The target is a thiamine phosphate synthase/TenI domain-containing protein from Deferribacterales.

Target sequence: MKILFILDYTTFRENIFDVAKEASTYADAIWFRIKNIDTVDILYLSTRLRNDLPSSHLILSERPDIAQIAGFNGVHLGSNSIPTHTIKKAFPDLELGYSAHSINEIEEIEADYYTLSPIFYTKKEYEVDPLGPVNVSFVGKRIYALGGISINNVAELFNRGFYGIAGISFFKDLNVLSRKIKSC

Starting minibinder sequence: SSELEDLIARLRKAIRELKRGTADKRKVQRLIVEILARLDANRDIYGDDADEEDKEFRRLIIEFAALIRAQQ

Backbone model:
Amino acid sequence: MKILFILDYTTFRENIFDVAKEASTYADAIWFRIKNIDTVDILYLSTRLRNDLPSSHLILSERPDIAQIAGFNGVHLGSNSIPTHTIKKAFPDLELGYSAHSINEIEEIEADYYTLSPIFYTKKEYEVDPLGPVNVSFVGKRIYALGGISINNVAELFNRGFYGIAGISFFKDLNVLSRKIKSC
Amino acid sequence: SSELEDLIARLRKAIRELKRGTADKRKVQRLIVEILARLDANRDIYGDDADEEDKEFRRLIIEFAALIRAQQ
Repeated sequence: MKILFILDYTTFRENIFDVAKEASTYADAIWFRIKNIDTVDILYLSTRLRNDLPSSHLILSERPDIAQIAGFNGVHLGSNSIPTHTIKKAFPDLELGYSAHSINEIEEIEADYYTLSPIFYTKKEYEVDPLGPVNVSFVGKRIYALGGISINNVAELFNRGFYGIAGISFFKDLNVLSRKIKSC
Repeated sequence: SSELEDLIARLRKAIRELKRGTADKRKVQRLIVEILARLDANRDIYGDDADEEDKEFRRLIIEFAALIRAQQ
């Protein structure tokens, strides 16, 4: 399985560049997740991340215009975003991810990859029933399991058709996780 | 609007100057940031319903990104 590390600006703040550098050693892709920040700041932060990580696969939240300018590989979208087919027409070179909360959304919405959340319980999603370690092999899509994933539960996702795992909070365990899931 | 039209025209000119070597990429970046700051966060400048100015801005972003990549 692959690792999509979520570089969440709200979680990491001023540490995002150090966190990104360390995460780039173990993660197959890095999703720079940033919201409610001025466009100027998103552009400068994204440009620096690209310069610091010239060979990393970088994905930006929401902003295909900034992703294109900064030289990111893709954008990650959700239900409140501009539709994926619209972005694909305007920016055909960008890889498109989508935040799905059900298999039905994955089947209905065209994207290059998906996150499926929440898989396990999390503090942020305590009010939402988790999907559990569902089998997604029949879907035939690139799906990252997201939500409450740790060293202690990642083995429950083995042989279920997931392309990989995604998360923020397992940053300290990235080395161990990368070894544990590499052949699964 | 006429203000956005003027900014996009200035951006087009700045990109031509960059190609000719008579301007640097920072001039182009400042114009892009100024245009982006004027766009509503929910404005669908990327959709089929986008007006001709929004479509021109998208083309200019893609062109600029290609020029920067070619300089590396």

Every structure and binding outcome here comes from computation, with nothing measured by experiment.

The first step, Leu39Ser in the binder's second helix, is predicted to improve binding. Leucine has no stable contact with the target, whereas the small serine touches target Asp65 and hydrogen-bonds to it. Binder Asp40 also gains a salt bridge with target Arg63, and binder Arg43 meets target Ile82, suggesting that less bulk lets the helix settle closer. This variant becomes the running best.

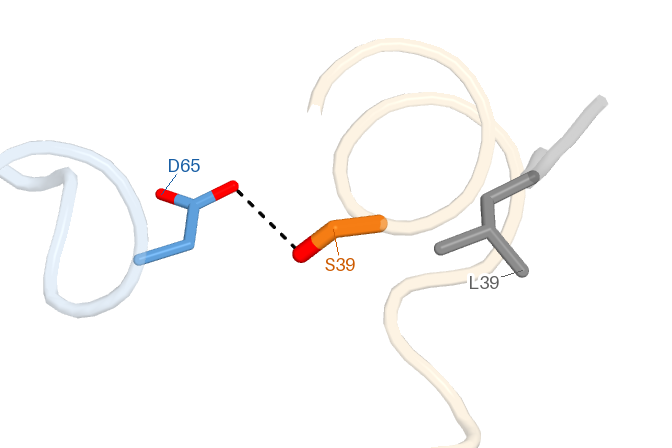
Leu39Ser beside target Asp65, with the old binder overlaid on the new pose, the old side chain in gray, the new in orange and the target residue in blue. Here and below, any dashes link polar atoms that lie close in one sampled model; a bond that most other predictions lack is treated as absent in the text.

Next, Gln29Tyr/Leu36Thr is predicted to impair binding severely. Binder Gln29 only grazes target Leu43, but binder Leu36 nestles among target Thr39, Leu43, Asp65, Ile66 and Ile69. The variant cannot be placed reliably on the target. Putting polar threonine into this largely hydrophobic patch is a plausible cause, although the two mutations are not separated. Both are dropped.

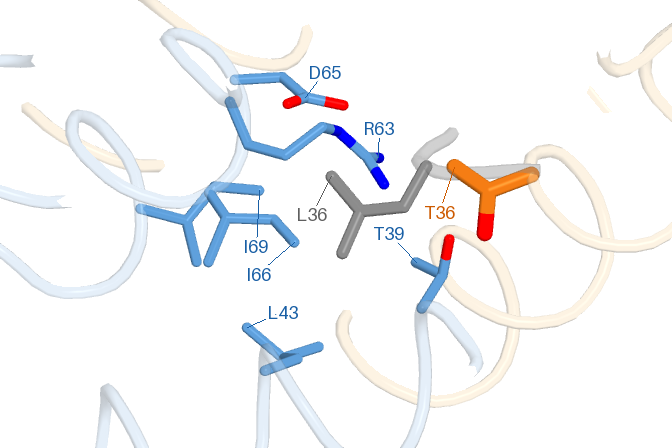
Leu36Thr with target Thr39, Leu43, Arg63, Asp65, Ile66 and Ile69.

In the third helix, Ile62Leu/Arg69Asn improves predicted binding. Leucine keeps isoleucine's contacts with target Gln68 and Phe91. Where arginine rested against target Gly71, asparagine hydrogen-bonds to the backbone of target Gln68 and Ile69, a natural role for its amide. Either mutation could supply the gain, and both enter the running best.

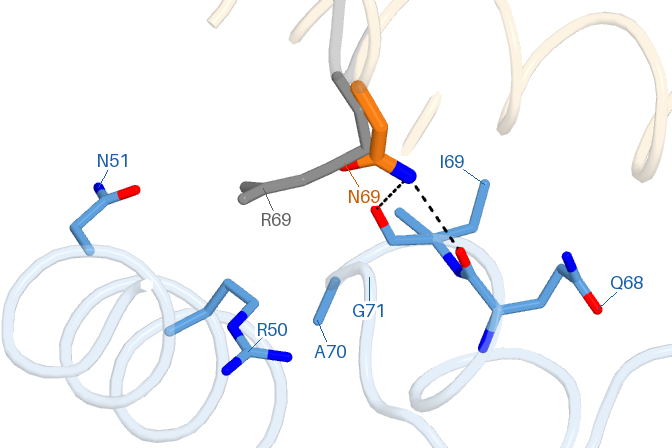
Arg69Asn with target Arg50, Asn51 and the stretch from Gln68 to Gly71.

With Leu36Met/Arg43Met/Asn69Ile, binding is predicted to be greatly impaired. In the running best, Leu36 fills its hydrophobic patch, Arg43 touches target Ile82, and Asn69 makes side-chain hydrogen bonds that isoleucine cannot. No trustworthy complex emerges to show which change matters most, and none is kept.

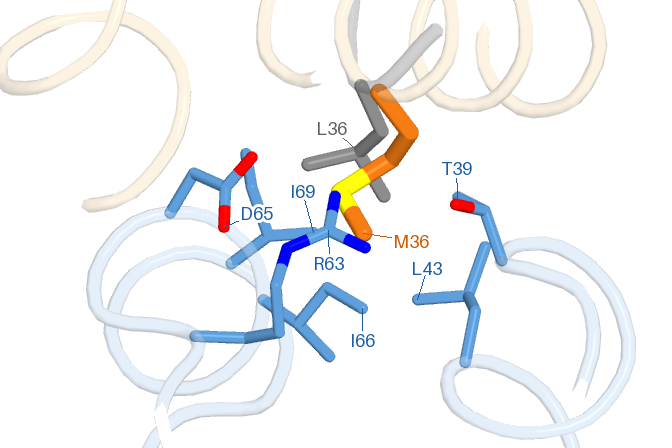
Leu36Met overlaid on the earlier pose, among target residues including Leu43, Ile66 and Ile69.

The single mutation Asp40Glu is predicted to impair binding sharply. Binder Asp40 forms a salt bridge with target Arg63, while glutamate finds no lasting partner. The charge is unchanged, so the extra methylene probably spoils the geometry. Aspartate stays.

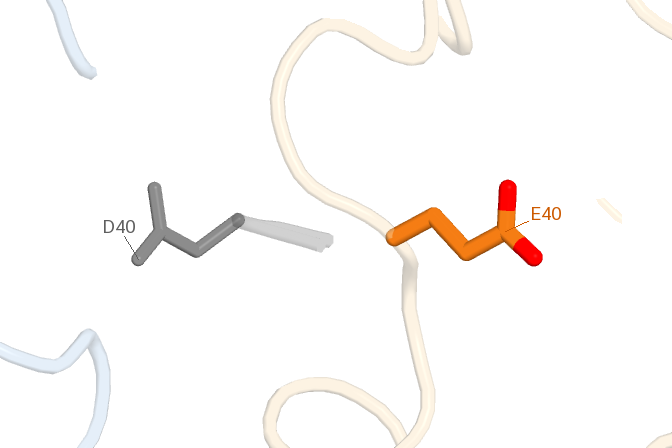
Asp40Glu with the old binder overlaid on the new pose and no target residue near enough to draw.

Leu36Arg brings a large predicted impairment in binding, and its placement on the target is uncertain. Arginine would put a long, charged side chain where leucine meets target Leu43, Ile66 and Ile69. Target Asp65 is nearby, but apparently cannot make up for the cost of burying that charge and bulk. The running best is unchanged.

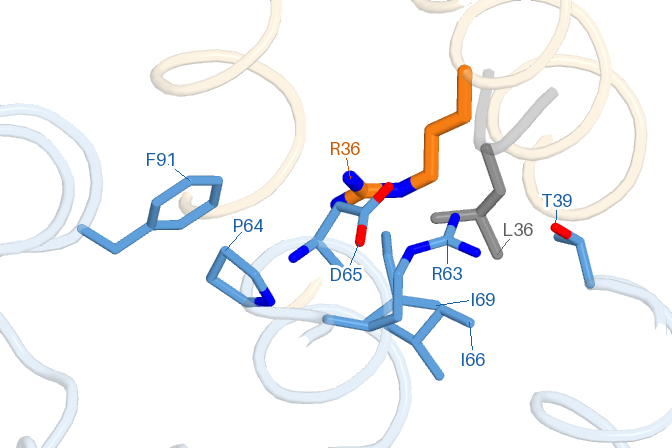
Leu36Arg overlaid on the earlier pose, with target residues including Arg63, Asp65, Ile66 and Ile69.

The next step, Asn69Phe, is predicted to impair binding heavily. Phenylalanine cannot reproduce asparagine's hydrogen bonds to the backbone of target Gln68 and Ile69, and no dependable bound arrangement is found. This stretch of target backbone seems to want a polar partner, so asparagine is retained.

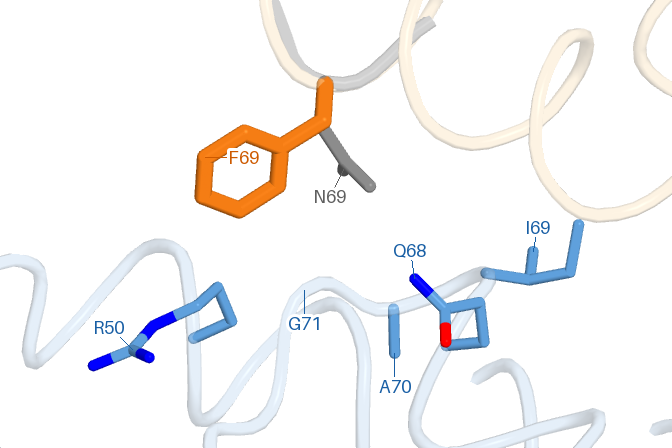
Asn69Phe overlaid on the earlier pose, near target Arg50 and Gln68 to Gly71.

Ile61Lys, also in the third helix, strongly impairs predicted binding and is discarded. Binder Ile61 touched target Ile69 in the starting design but has no consistent contact in the running best, so lost contacts do not explain why the variant has no reliable placement. Lysine's charge may be unwelcome near hydrophobic target Ile69 and Phe91.

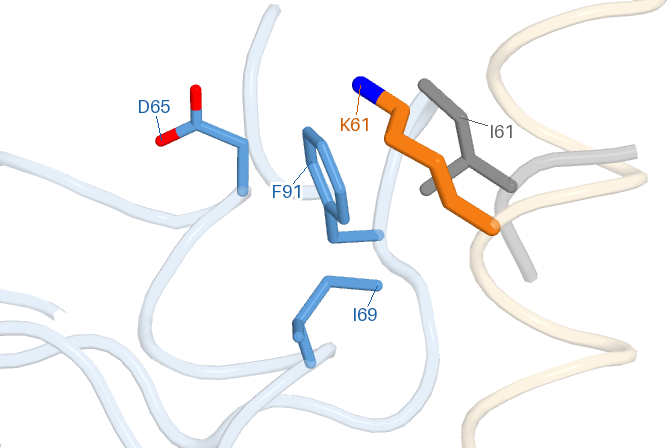
Ile61Lys overlaid on the earlier pose, with target Asp65, Ile69 and Phe91.

For Tyr46Asn/Phe64Val, the prediction is greatly impaired binding, with no well-defined complex. Binder Tyr46, in a loop, lies against target Ile82, Ala90 and Phe91, a surface that small, polar asparagine would cover poorly. Binder Phe64 has no persistent target contact at this point, though it might support the fold. Either loss could matter, and both aromatic residues stay.

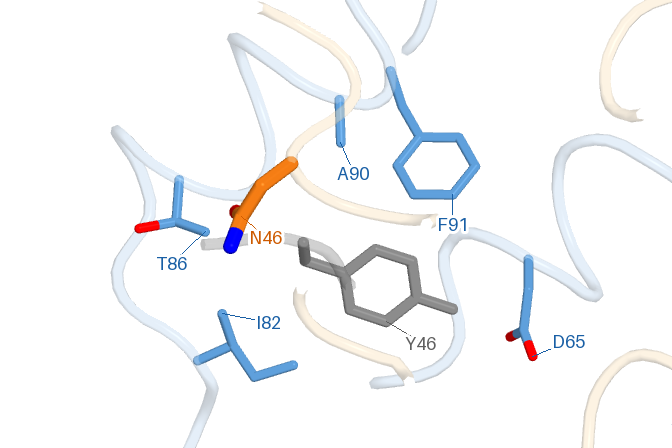
Tyr46Asn with target Asp65, Ile82, Thr86, Ala90 and Phe91.

Tried alone, Leu36Met is predicted to impair binding severely, again leaving the bound position unresolved. This mutation is therefore enough to cause the kind of loss seen in the earlier triple, although that does not clear its companions. Methionine is hydrophobic but longer and more flexible than leucine, suggesting that the patch around target Ile66 selects for shape too. It is not adopted.

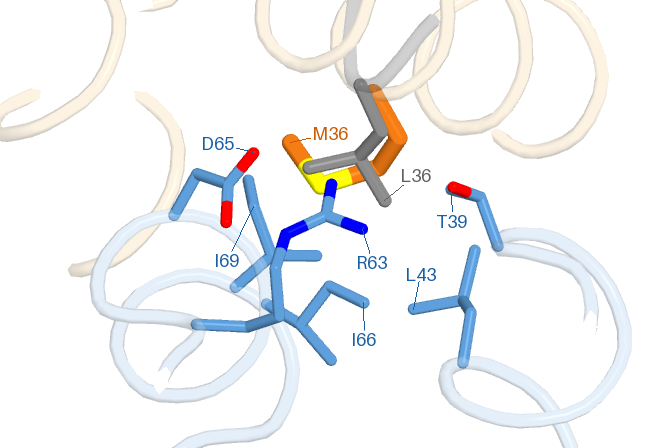
Leu36Met with target Thr39, Leu43, Arg63, Asp65, Ile66 and Ile69.

Ile61Phe is predicted to improve binding. Where isoleucine made no regular contact, the aromatic ring reaches target Asp65, Gln68, Ile69 and Phe91. There are costs: binder Ile32 parts from target Leu43, binder Leu36 from target Thr39, and binder Ser39 loses its hydrogen bond to target Asp65. The ring's broad nonpolar contact seems to outweigh them, and Phe61 joins the running best.

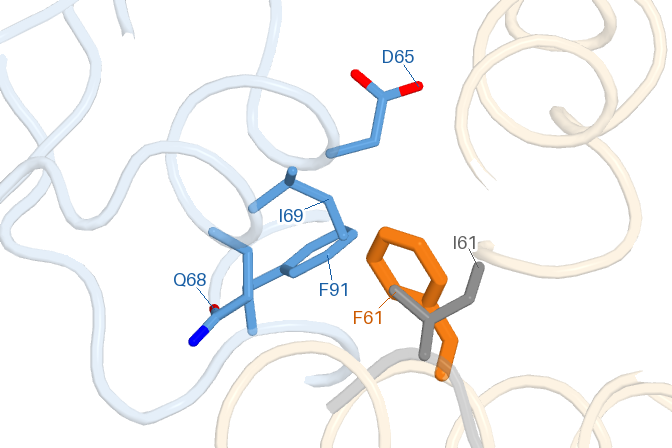
Ile61Phe with target Asp65, Gln68, Ile69 and Phe91.

Phe61His/Ile68Val/Asn69His leads to a large predicted impairment in binding, and the binder sits differently. Its His61 now meets target Thr47 and Ala70 and hydrogen-bonds to the backbone of target Ile69. Binder position 68 goes from brushing target Ile69 to touching target Val40, while position 69 trades the backbone of target Gln68 for target Asp41 and Tyr44. New contacts need not mean progress when they replace an established interface. All three mutations are dropped.

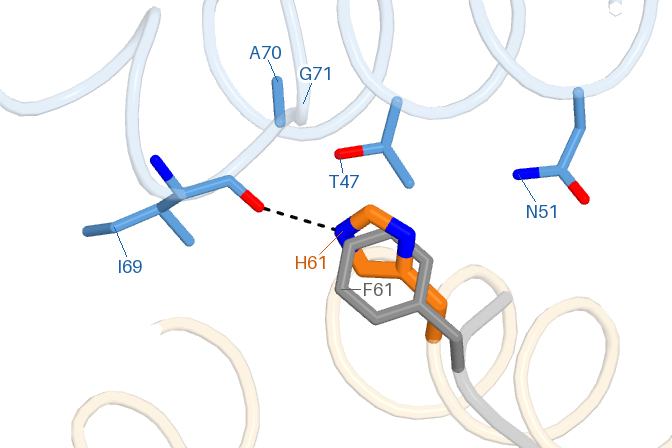
Phe61His with the old binder overlaid on the new pose, near target Thr47, Asn51 and Ile69 to Gly71.

Together, Ala9Glu/Leu36Val/Tyr46Trp are predicted to improve binding. Binder position 9, in the first helix, engages the target neither before nor after. Valine keeps the contact with target Ile66 and the backbone hydrogen bond to target Arg63, exchanging target Leu43 and Asp65 for Thr39. Tryptophan keeps target Phe91 and swaps Ala90 for Asp65.

Elsewhere, binder Ile32 regains target Leu43, binder Ser39 touches target Asp65, and binder Asp40 hydrogen-bonds to target Thr39, while binder Leu62 loses target Phe91. Compact, nonpolar valine may let the helix reseat, but no single mutation can take the credit. All three are carried forward.

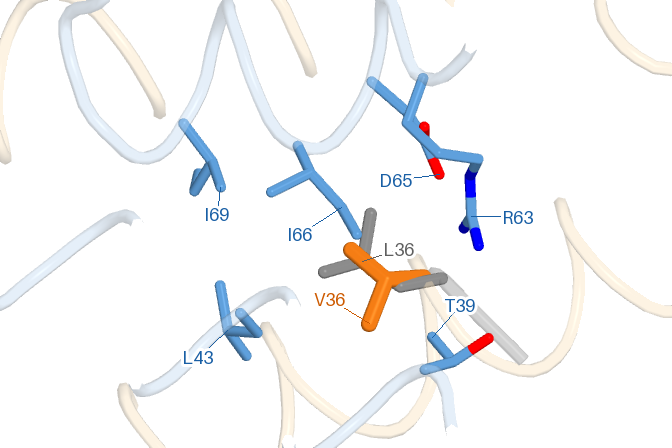
Leu36Val with target Thr39, Leu43, Arg63, Asp65, Ile66 and Ile69.

Ala37Lys/Asn69Arg gives a predicted improvement in binding. Alanine only skimmed target Thr39, whereas lysine's long side chain reaches target Val40. The restored arginine replaces a hydrogen bond to the backbone of target Gln68 with one to that of Ala70, and lies along target Ala70 and Gly71 despite the nearby positive charge of target Arg50. Binder Leu62 recovers target Phe91. Meanwhile, binder Val36 leaves target Thr39, and binder Asp40 loses its hydrogen bond to that threonine and its close packing with target Arg63, though the salt bridge survives. The pair enters the running best, with the share of each mutation unknown.

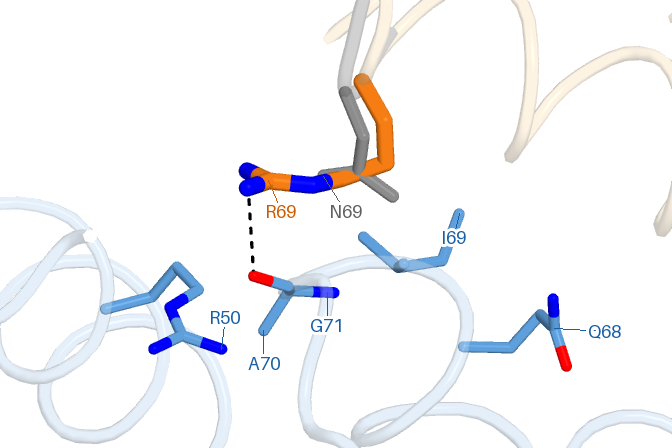
Asn69Arg with target Arg50 and Gln68 to Gly71.

Asp40Glu/Phe57Met is predicted to impair binding. Glutamate still touches target Thr39 but loses the salt bridge with target Arg63, while neither residue at binder position 57 holds a target contact. The earlier result for Asp40Glu alone points to the salt bridge as the likely cause, and neither mutation is kept.

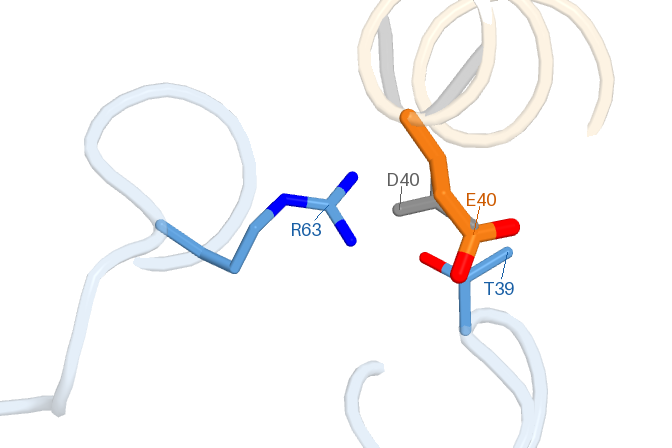
Asp40Glu with target Thr39 and Arg63.

The best design overall carries Ala9Glu/Leu36Val/Ala37Lys/Leu39Ser/Tyr46Trp/Ile61Phe/Ile62Leu, with position 69 back at its original arginine. Together these mutations are predicted to improve binding greatly over the start, and the interface is modelled with confidence.

Final sequence: SSELEDLIERLRKAIRELKRGTADKRKVQRLIVEIVKRSDANRDIWGDDADEEDKEFRRLFLEFAALIRAQQ

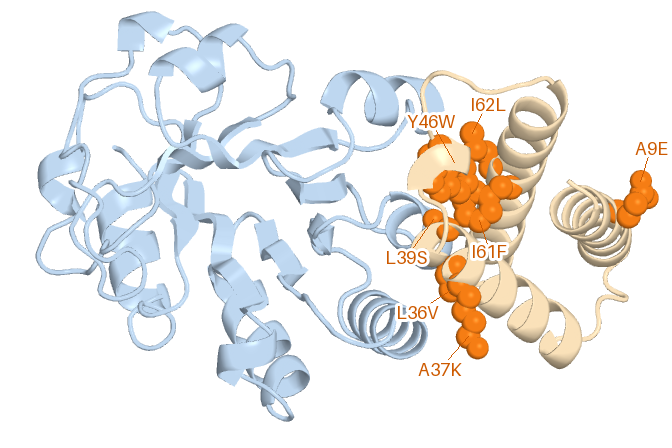
The whole final complex, with the target in pale blue, the binder in pale orange and side chains that differ from the start as orange spheres.

For this target, the predictions favor a hydrophobic center with closely fitted polar contacts around it. On the binder's second helix, that means Ile32 against target Leu43 and Ile69, and a branched nonpolar residue, valine or leucine, at position 36 against target Ile66. On the third helix, Phe61 leads, with Leu62, Phe64 and Ala65 helping to cover target Gln68, Ile69 and Phe91. A large aromatic residue at binder loop position 46 also meets target Phe91.

Around this center, the favored binder residues are a small serine at 39 for target Asp65, aspartate at 40 for target Arg63, and a hydrogen-bond donor, arginine or asparagine, at 69 for the target backbone from Gln68 to Ala70. Binder Lys37, Arg43 and Asp48 extend the interface to target Val40, Ile82 and the His85–Thr86 pair, respectively.

The predictions argue against methionine or arginine at binder position 36, glutamate at 40, lysine at 61 and phenylalanine at 69. Threonine at 36, asparagine at 46, histidine at 61 and isoleucine or histidine at 69 are also suspect, though they appear only alongside other mutations.